# Side chains at the interface: a minibinder for the OriC-binding nucleoid-associated protein

The target is the OriC-binding nucleoid-associated protein of Enterobacteriaceae, and the binder is a helical miniprotein of 94 residues.

Target sequence: MTVQDYLLKFRKISTLESLEKLFDHLNYTLTDNQEIINMYRAADHRRAELVSGGRLFDLGQVPKTVWRYVQ

Starting binder sequence: SYSGLSAEERRRVVEEWASIAATTRQIVEDDEDERTRTRLFAPLYLFRHAIFKAGRASAGEFAARMRDVIAAHNELIRAMREAGVPEEDIAEVQ

The two are predicted to dock like this:
């Protein structure tokens, strides 16, 4: 699955709590490095959207200042 | 050695490595060069993933998972040097 594919999966979730549950499940089950990298990029992107009040950003378009609020 | 550690000792080791990953992420995000950040995301994510797996490892698996963490850390350090991250920043996460 691509970064965009994982992002669309994460966009079905509206809270950080629910996102972290799905992230933990995928983190535990994935074994392929490219899938792990793609999933982590999408998860961080979705964390950025959720800390921005749920505002949607295209991949690569999260403002640099937002990343300071992502864990 | 990571063999023979108590559950509390293993938890503390994982927390220390997670702190290293958090410091590394801050260095990468604060770098003004977008090419540097782009180069470092993959090794950083794999390092974070290895730490996650170590945090979920049983006592019998922990040493193997920590070898994975150390290998991912070595690759991240190599990538930081190749990307031109200052040695004083690299020293902070070694």
């Amino acid at each position: 699955m691509t970064v965009q594919d994982y992002l669309l999966k994460f966009r079905k979730i509206s809270t950080l709590e629910s996102l972290e549950k799905l992230f933990d499940h995928l983190n535990y089950t994935l074994t392929d490095n490219q899938e792990i990298i793609n999933m982590y990029r999408a998860a961080d992107h979705r964390r950025a959207e959720l800390v921005s009040g749920g505002r949607l950003f295209d991949l690569g378009q999260v403002p640099k200042t937002v990343w300071r609020y992502v864990q | 050695s990571y063999s023979g550690l108590s559950a509390e000792e293993r938890r503390r080791v994982v927390e220390e490595w997670a702190s290293i990953a958090a410091t590394t992420r801050q260095i990468v995000e604060d770098d003004e060069d977008e090419r540097t950040r782009t180069r470092l995301f993959a090794p950083l994510y794999l390092f974070r993933h290895a730490i996650f797996k170590a945090g979920r490892a049983s006592a019998g698996e922990f040493a193997a998972r920590m070898r994975d963490v150390i290998a991912a850390h070595n690759e991240l350090i190599r990538a930081m040097r190749e990307a031109g991250v200052p040695e004083e920043d690299i020293a902070e996460v070694q």

The site on the target is mostly helical, comprising Asp24, Asn27, Tyr28, Asn33, Ile36, Ile37, Tyr40, Arg41, Asp44, Lys64 and Trp67, along with Leu30 and Gly60 in loops. Nothing here is measured: the structures and all effects on binding are computed, and are best read as plausible estimates. Each variant is made from, and compared with, the working design, meaning the best one so far.

## 1. Positions 32 and 46

Alanine in place of Glu32, in a binder loop, and isoleucine in place of Leu46, in helix 2, give a predicted loss. Position 32 only grazes target Lys64 with either side chain. Leu46 rests against target Asn33, Ile36 and Ile37, whereas isoleucine misses Ile36. Poorer packing may be the cause, despite a new hydrogen bond from binder Arg56 to target Tyr28. The start remains the working design.

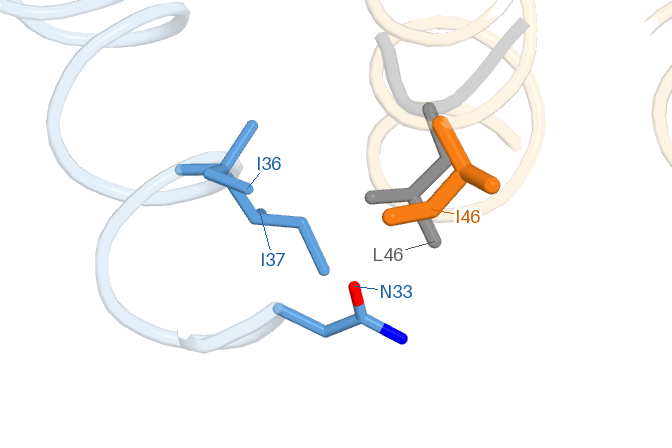
Isoleucine in place of Leu46, with the old side chain gray, the new one orange, and target Asn33, Ile36 and Ile37 blue. Throughout, dashed lines are the polar contacts of just the one model drawn; only those that persist from model to model count as bonds in the text.

## 2. Position 45

With glutamine in place of Tyr45, in helix 2, computed binding goes down. The tyrosine lies across target Ile37, Tyr40 and Arg41, but glutamine reaches only Tyr40. Elsewhere, binder Phe52 leaves target Tyr28, while binder Arg25 and Phe41 pick up target Asp44 and Ile37, respectively. These additions apparently cannot replace a broad aromatic surface, and Tyr45 stays.

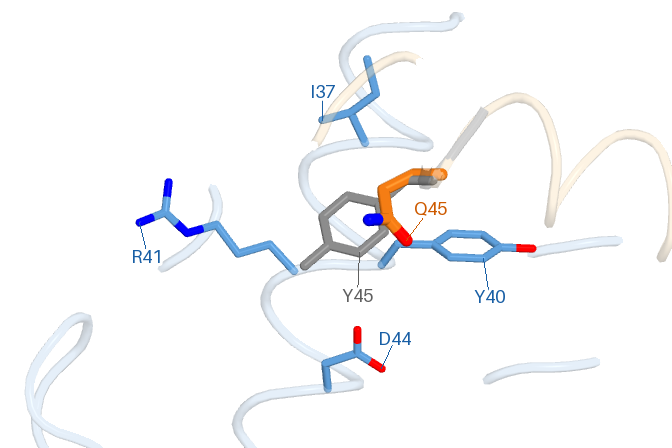
Glutamine in place of Tyr45, beside target Ile37, Tyr40, Arg41 and Asp44.

## 3. Position 28

Leucine in place of Val28, in helix 1, comes out ahead in the prediction. Neither side chain is in steady contact with the target, so the contacts do not explain this. Leucine generally suits a helix better than valine and may steady the binder's own fold. Leu28 joins the working design.

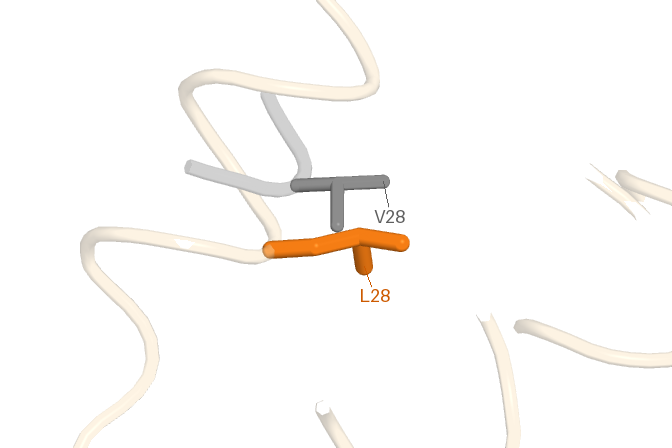
Leucine in place of Val28, with no target residue near enough to draw.

## 4. Position 46

Isoleucine in place of Leu46, now alone, makes a poorer predicted binder. In this background both residues touch target Asn33 and Ile37, and the visible difference lies farther along helix 2, where binder Arg56 stops packing against target Tyr28. Isoleucine branches next to the backbone, which may alter how the helix sits. Leucine is retained.

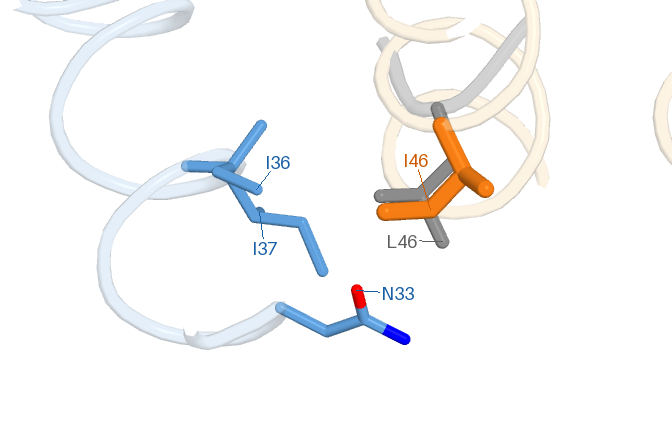
Isoleucine in place of Leu46, facing target Asn33, Ile36 and Ile37.

## 5. Positions 25 and 45

Isoleucine in place of Arg25, in helix 1, together with asparagine in place of Tyr45, comes out behind in the prediction. Position 25 gives up a salt bridge to target Asp44 and packing against Trp67. Asn45, like glutamine earlier, keeps only target Tyr40, although binder Phe41 now meets target Arg41. The result fits a need for the ring at 45, but the two effects are not separated. Neither substitution is kept.

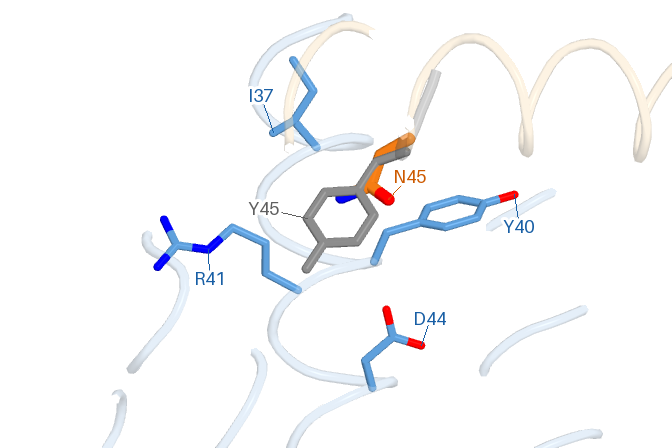
Asparagine in place of Tyr45, with target Ile37, Tyr40, Arg41 and Asp44.

## 6. Positions 42 and 52

Phenylalanine in place of Ala42 and arginine in place of Phe52, both in helix 2, bring a large predicted loss. In the working design, Ala42 sits against target Ile37, and Phe52 against target Asp24, Asn27 and Tyr28. The variant cannot be placed reliably on the target, so its contacts are unknown. A bulky ring at 42 could hold the helices apart, though this pair cannot establish that. Both substitutions are dropped.

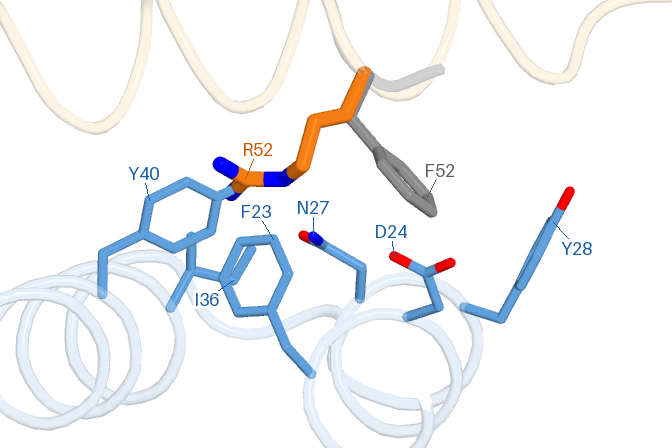
Arginine in place of Phe52, overlaid on the working design's pose near target Asp24, Asn27, Tyr28 and Tyr40.

## 7. Positions 52 and 56

Methionine in place of Phe52 and glutamate in place of Arg56 send computed binding sharply down. Met52 touches target Phe23 and Asn27, giving up Asp24 and Tyr28. Arg56 forms a salt bridge with target Asp24 and leans on Tyr28, whereas Glu56 only skims Asn27 and Tyr28. Bringing a negative charge toward Asp24 is a plausible cause, though methionine may contribute. The working design is unchanged.

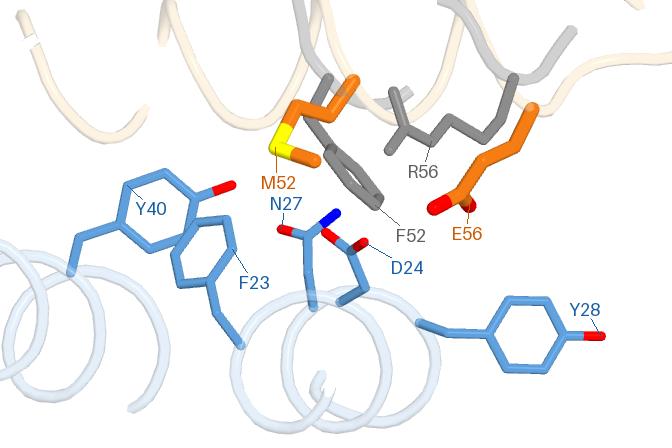
Methionine in place of Phe52 and glutamate in place of Arg56, with target Phe23, Asp24, Asn27 and Tyr28.

## 8. Positions 26 and 31

Aspartate in place of Gln26, in helix 1, and tyrosine in place of Asp31, in the loop, leave predicted binding about level. Position 26 loses faint contact with target Trp67 and Arg68, while 31 still just brushes Lys64. Binder Arg37 also moves away from the like charge of target Lys64, without net benefit. Both substitutions seem peripheral, and neither is adopted.

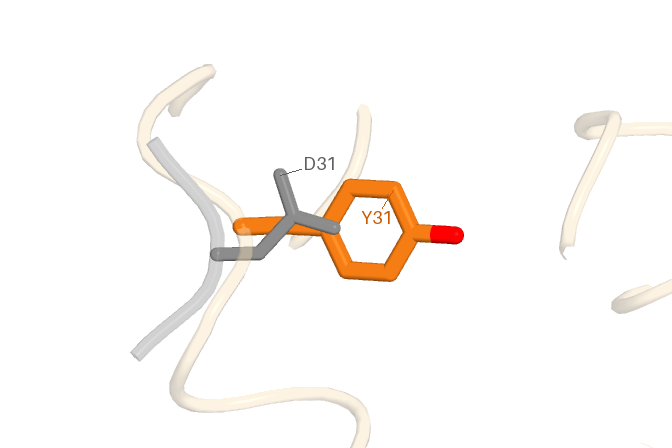
Tyrosine in place of Asp31, with no target residue within drawing range.

## 9. Position 25

Glycine in place of Arg25 makes little difference to computed binding. The salt bridge to target Asp44 and the packing against Trp67 both disappear. An exposed salt bridge often earns little, since water solvates the separated charges well, and that may apply here. The working design keeps Arg25.

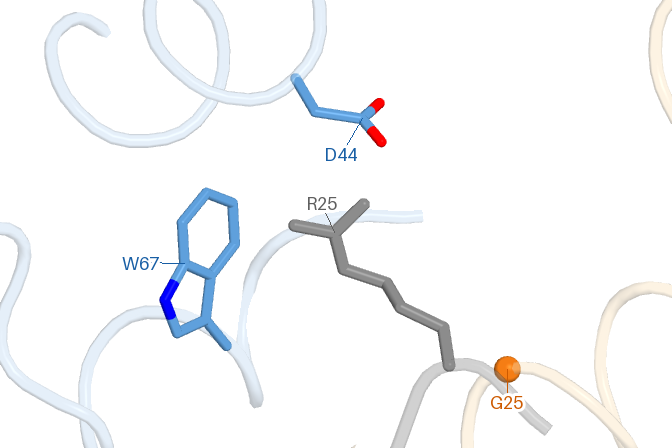
Glycine in place of Arg25, near target Asp44 and Trp67.

## 10. Positions 29 and 46

With asparagine in place of Glu29, in helix 1, and alanine in place of Leu46, the variant falls far behind in the prediction. Asn29 still lies against target Trp67, with its hydrogen bond now going to the backbone. Ala46 no longer reaches target Asn33 or Ile37. Binder His49 also loses its hydrogen bond to target Asn27, while binder Tyr45 gains one to Asp44. The lost packing at 46 is the likelier cause, and the pair is set aside.

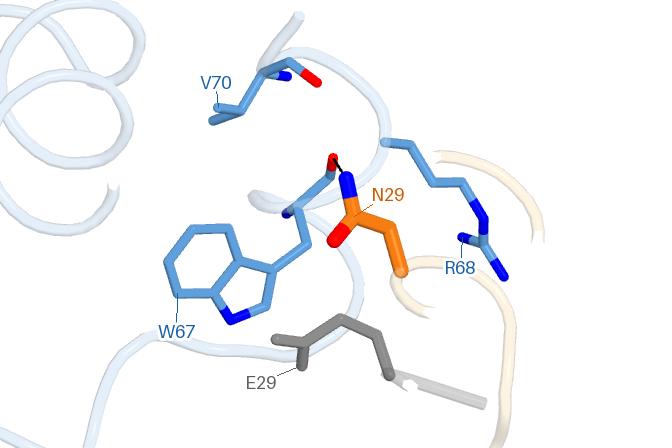
Asparagine in place of Glu29, beside target Trp67, Arg68 and Val70.

## 11. Positions 37 and 48

Histidine in place of Arg37 and glutamate in place of Arg48, both in helix 2, yield a predicted gain. Each arginine sits near a positive target residue, Arg37 by Lys64 and Arg48 by Arg47. Both pairings vanish, at the price of the salt bridge from 48 to target Asp44 and most of its contact with Tyr40.

Binder Tyr45 now packs against and hydrogen-bonds to target Asp44, and binder His49 adds a backbone hydrogen bond to target Tyr40, although binder Glu29 slips off Trp67. Relief of charge repulsion is a reasonable explanation. Both substitutions are carried forward.

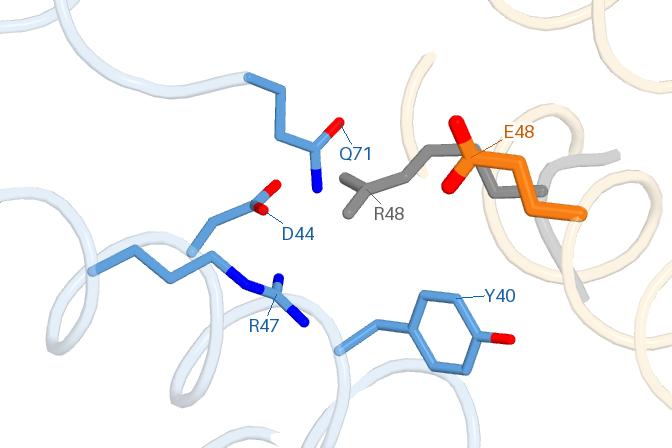
Glutamate in place of Arg48, with target Tyr40, Asp44, Arg47 and Gln71.

## 12. Position 37

When arginine returns in place of His37, computed binding goes down. Histidine has no lasting target contact, whereas arginine again brings positive charge close to target Lys64. This isolates a contribution from position 37, probably through avoided repulsion, while the separate worth of Glu48 remains unknown. His37 stays.

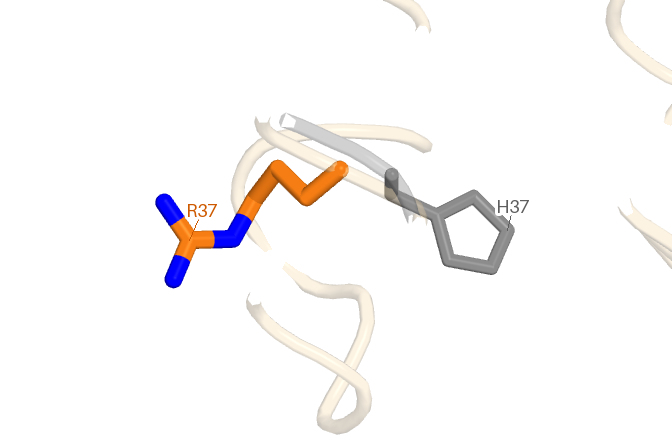
Arginine in place of His37, with no target residue close enough to show.

## 13. Positions 29 and 31

Leucine in place of Glu29 and valine in place of Asp31 make a better predicted binder. Glu29 only grazes target Lys64 in the working design, but Leu29 settles against target Trp67. Position 31 has marginal contact with Lys64 before and after. Hydrophobic packing against the indole ring is the likely benefit, though neither substitution is tested alone. Both enter the working design.

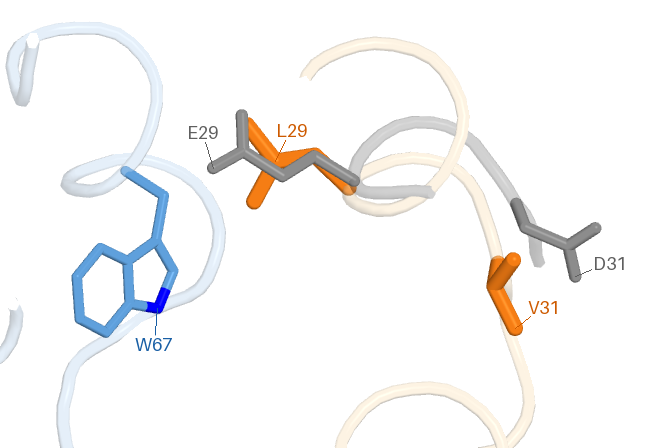
Leucine in place of Glu29 and valine in place of Asp31, with target Trp67.

## 14. Position 56

Methionine in place of Arg56 comes out about even in the prediction. It trades the salt bridge with target Asp24 for packing against Tyr28, and the two may roughly cancel. Positive charge thus seems optional here, which suggests that variant 7 suffers from more than a missing salt bridge. Arg56 is retained.

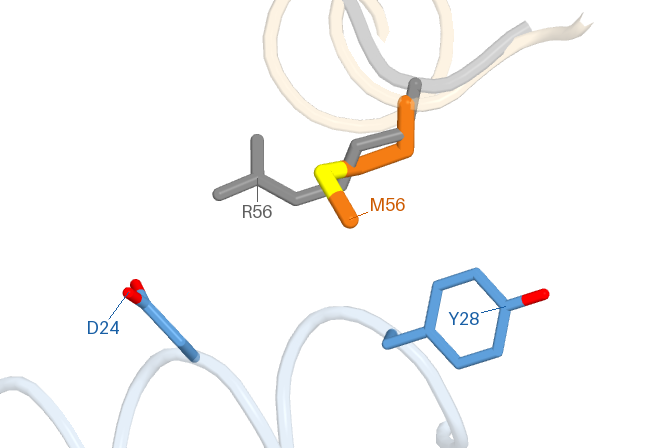
Methionine in place of Arg56, next to target Asp24 and Tyr28.

## 15. Position 52

With arginine in place of Phe52 alone, computed binding holds steady. The ring's contacts with target Asp24, Asn27 and Tyr28 give way to packing along Phe23, Asn27 and Tyr28, a backbone hydrogen bond to Tyr28 and a hydrogen bond to Tyr40. Binder His49 gains packing against target Asn27, while binder Glu48 and Lys53 lose their holds on Tyr40 and Tyr28, respectively.

This tolerance points toward Phe42 as the trouble in variant 6, although the background differs. Phe52 stays.

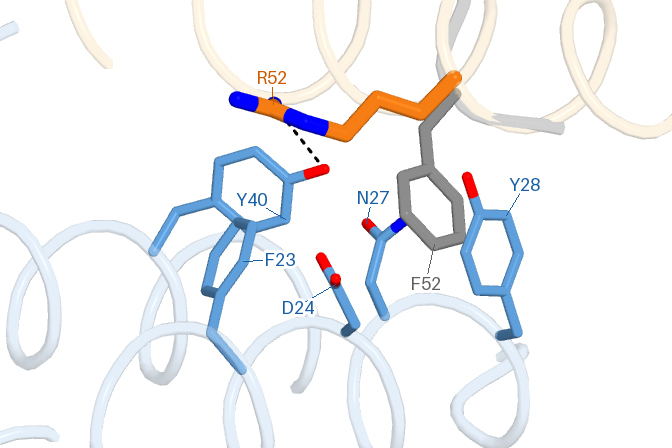
Arginine in place of Phe52, among target Phe23, Asp24, Asn27, Tyr28 and Tyr40.

## 16. Position 49

Tyrosine in place of His49, in helix 2, gives no clear predicted gain or loss. Both rings lie against target Ile36 and Tyr40. Histidine's hydrogen bonds with target Asn27 and Tyr40 are exchanged for packing against Asn27 and a hydrogen bond to the backbone of Leu30. Either polar ring appears to serve, and His49 is kept.

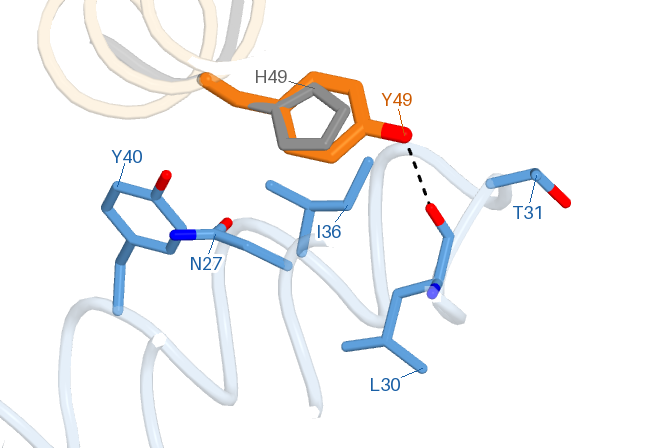
Tyrosine in place of His49, with target Asn27, Leu30, Ile36 and Tyr40.

## 17. Positions 25 and 42

Asparagine in place of Arg25 and methionine in place of Ala42 produce a far poorer predicted binder. Beforehand, Arg25 pairs with target Asp44 and Ala42 fits against Ile37; afterward, no trustworthy arrangement of the complex emerges. Since variant 9 tolerates losing Arg25, suspicion falls on crowding at 42, as in variant 6. The pair is discarded.

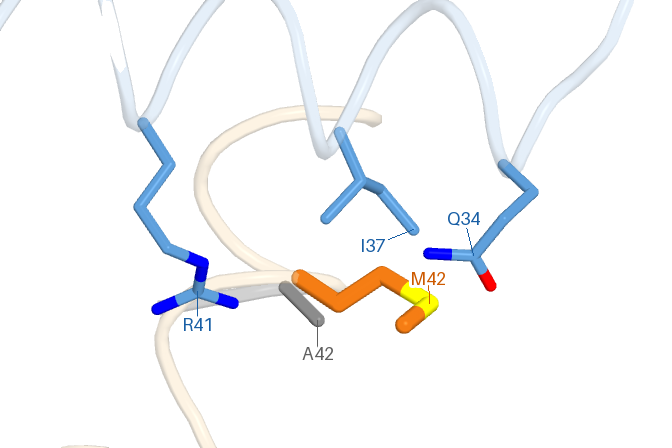
Methionine in place of Ala42, overlaid on the working design's pose beside target Gln34, Ile37 and Arg41.

## 18. Positions 45 and 46

Aspartate in place of Tyr45 and arginine in place of Leu46 cause a large predicted loss. Together the original residues cover target Asn33, Ile36, Ile37, Tyr40, Arg41 and Asp44. The variant's placement is too uncertain to read contacts from. Burying charges against the target's isoleucines is probably costly, and aspartate could also repel Asp44. Neither substitution is kept.

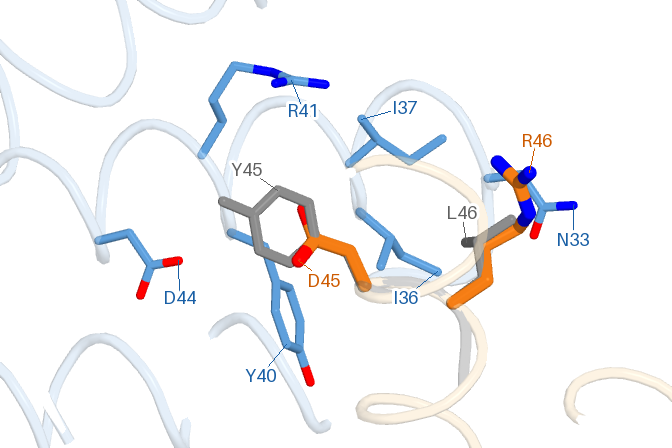
Aspartate in place of Tyr45 and arginine in place of Leu46, overlaid on the working design's pose with target Ile36, Ile37, Tyr40 and Asp44.

## The final design and what the target wants

The best design is variant 13, which carries Leu28, Leu29, Val31, His37 and Glu48. It comes out far ahead of the start in the prediction, with a confidently modelled interface.

Final binder sequence: SYSGLSAEERRRVVEEWASIAATTRQILLDVEDERTHTRLFAPLYLFEHAIFKAGRASAGEFAARMRDVIAAHNELIRAMREAGVPEEDIAEVQ

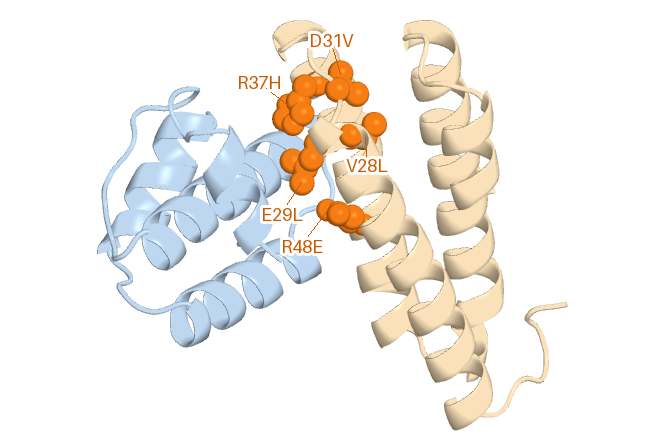
The final complex, with the target pale blue, the binder pale orange and the side chains that differ from the start as orange spheres.

The predictions favor a binder whose helix 2 fits closely over target Ile36, Ile37 and Tyr40, with a small alanine at 42, a broad tyrosine at 45 and leucine at 46. Farther along they allow more choice: histidine or tyrosine at 49, phenylalanine or arginine at 52, and arginine or methionine at 56. In helix 1 they favor leucine at 28 and, in combination with loop residue Val31, a leucine at 29 facing target Trp67. The salt bridge from binder Arg25 appears dispensable.

They disfavor arginine at binder position 37, near target Lys64, as well as a smaller polar residue at 45 and isoleucine at 46. On the less direct evidence of paired substitutions, they also argue against bulk at 42, alanine at 46, charges at 45 and 46, positive charge beside target Arg47 and negative charge facing target Asp24.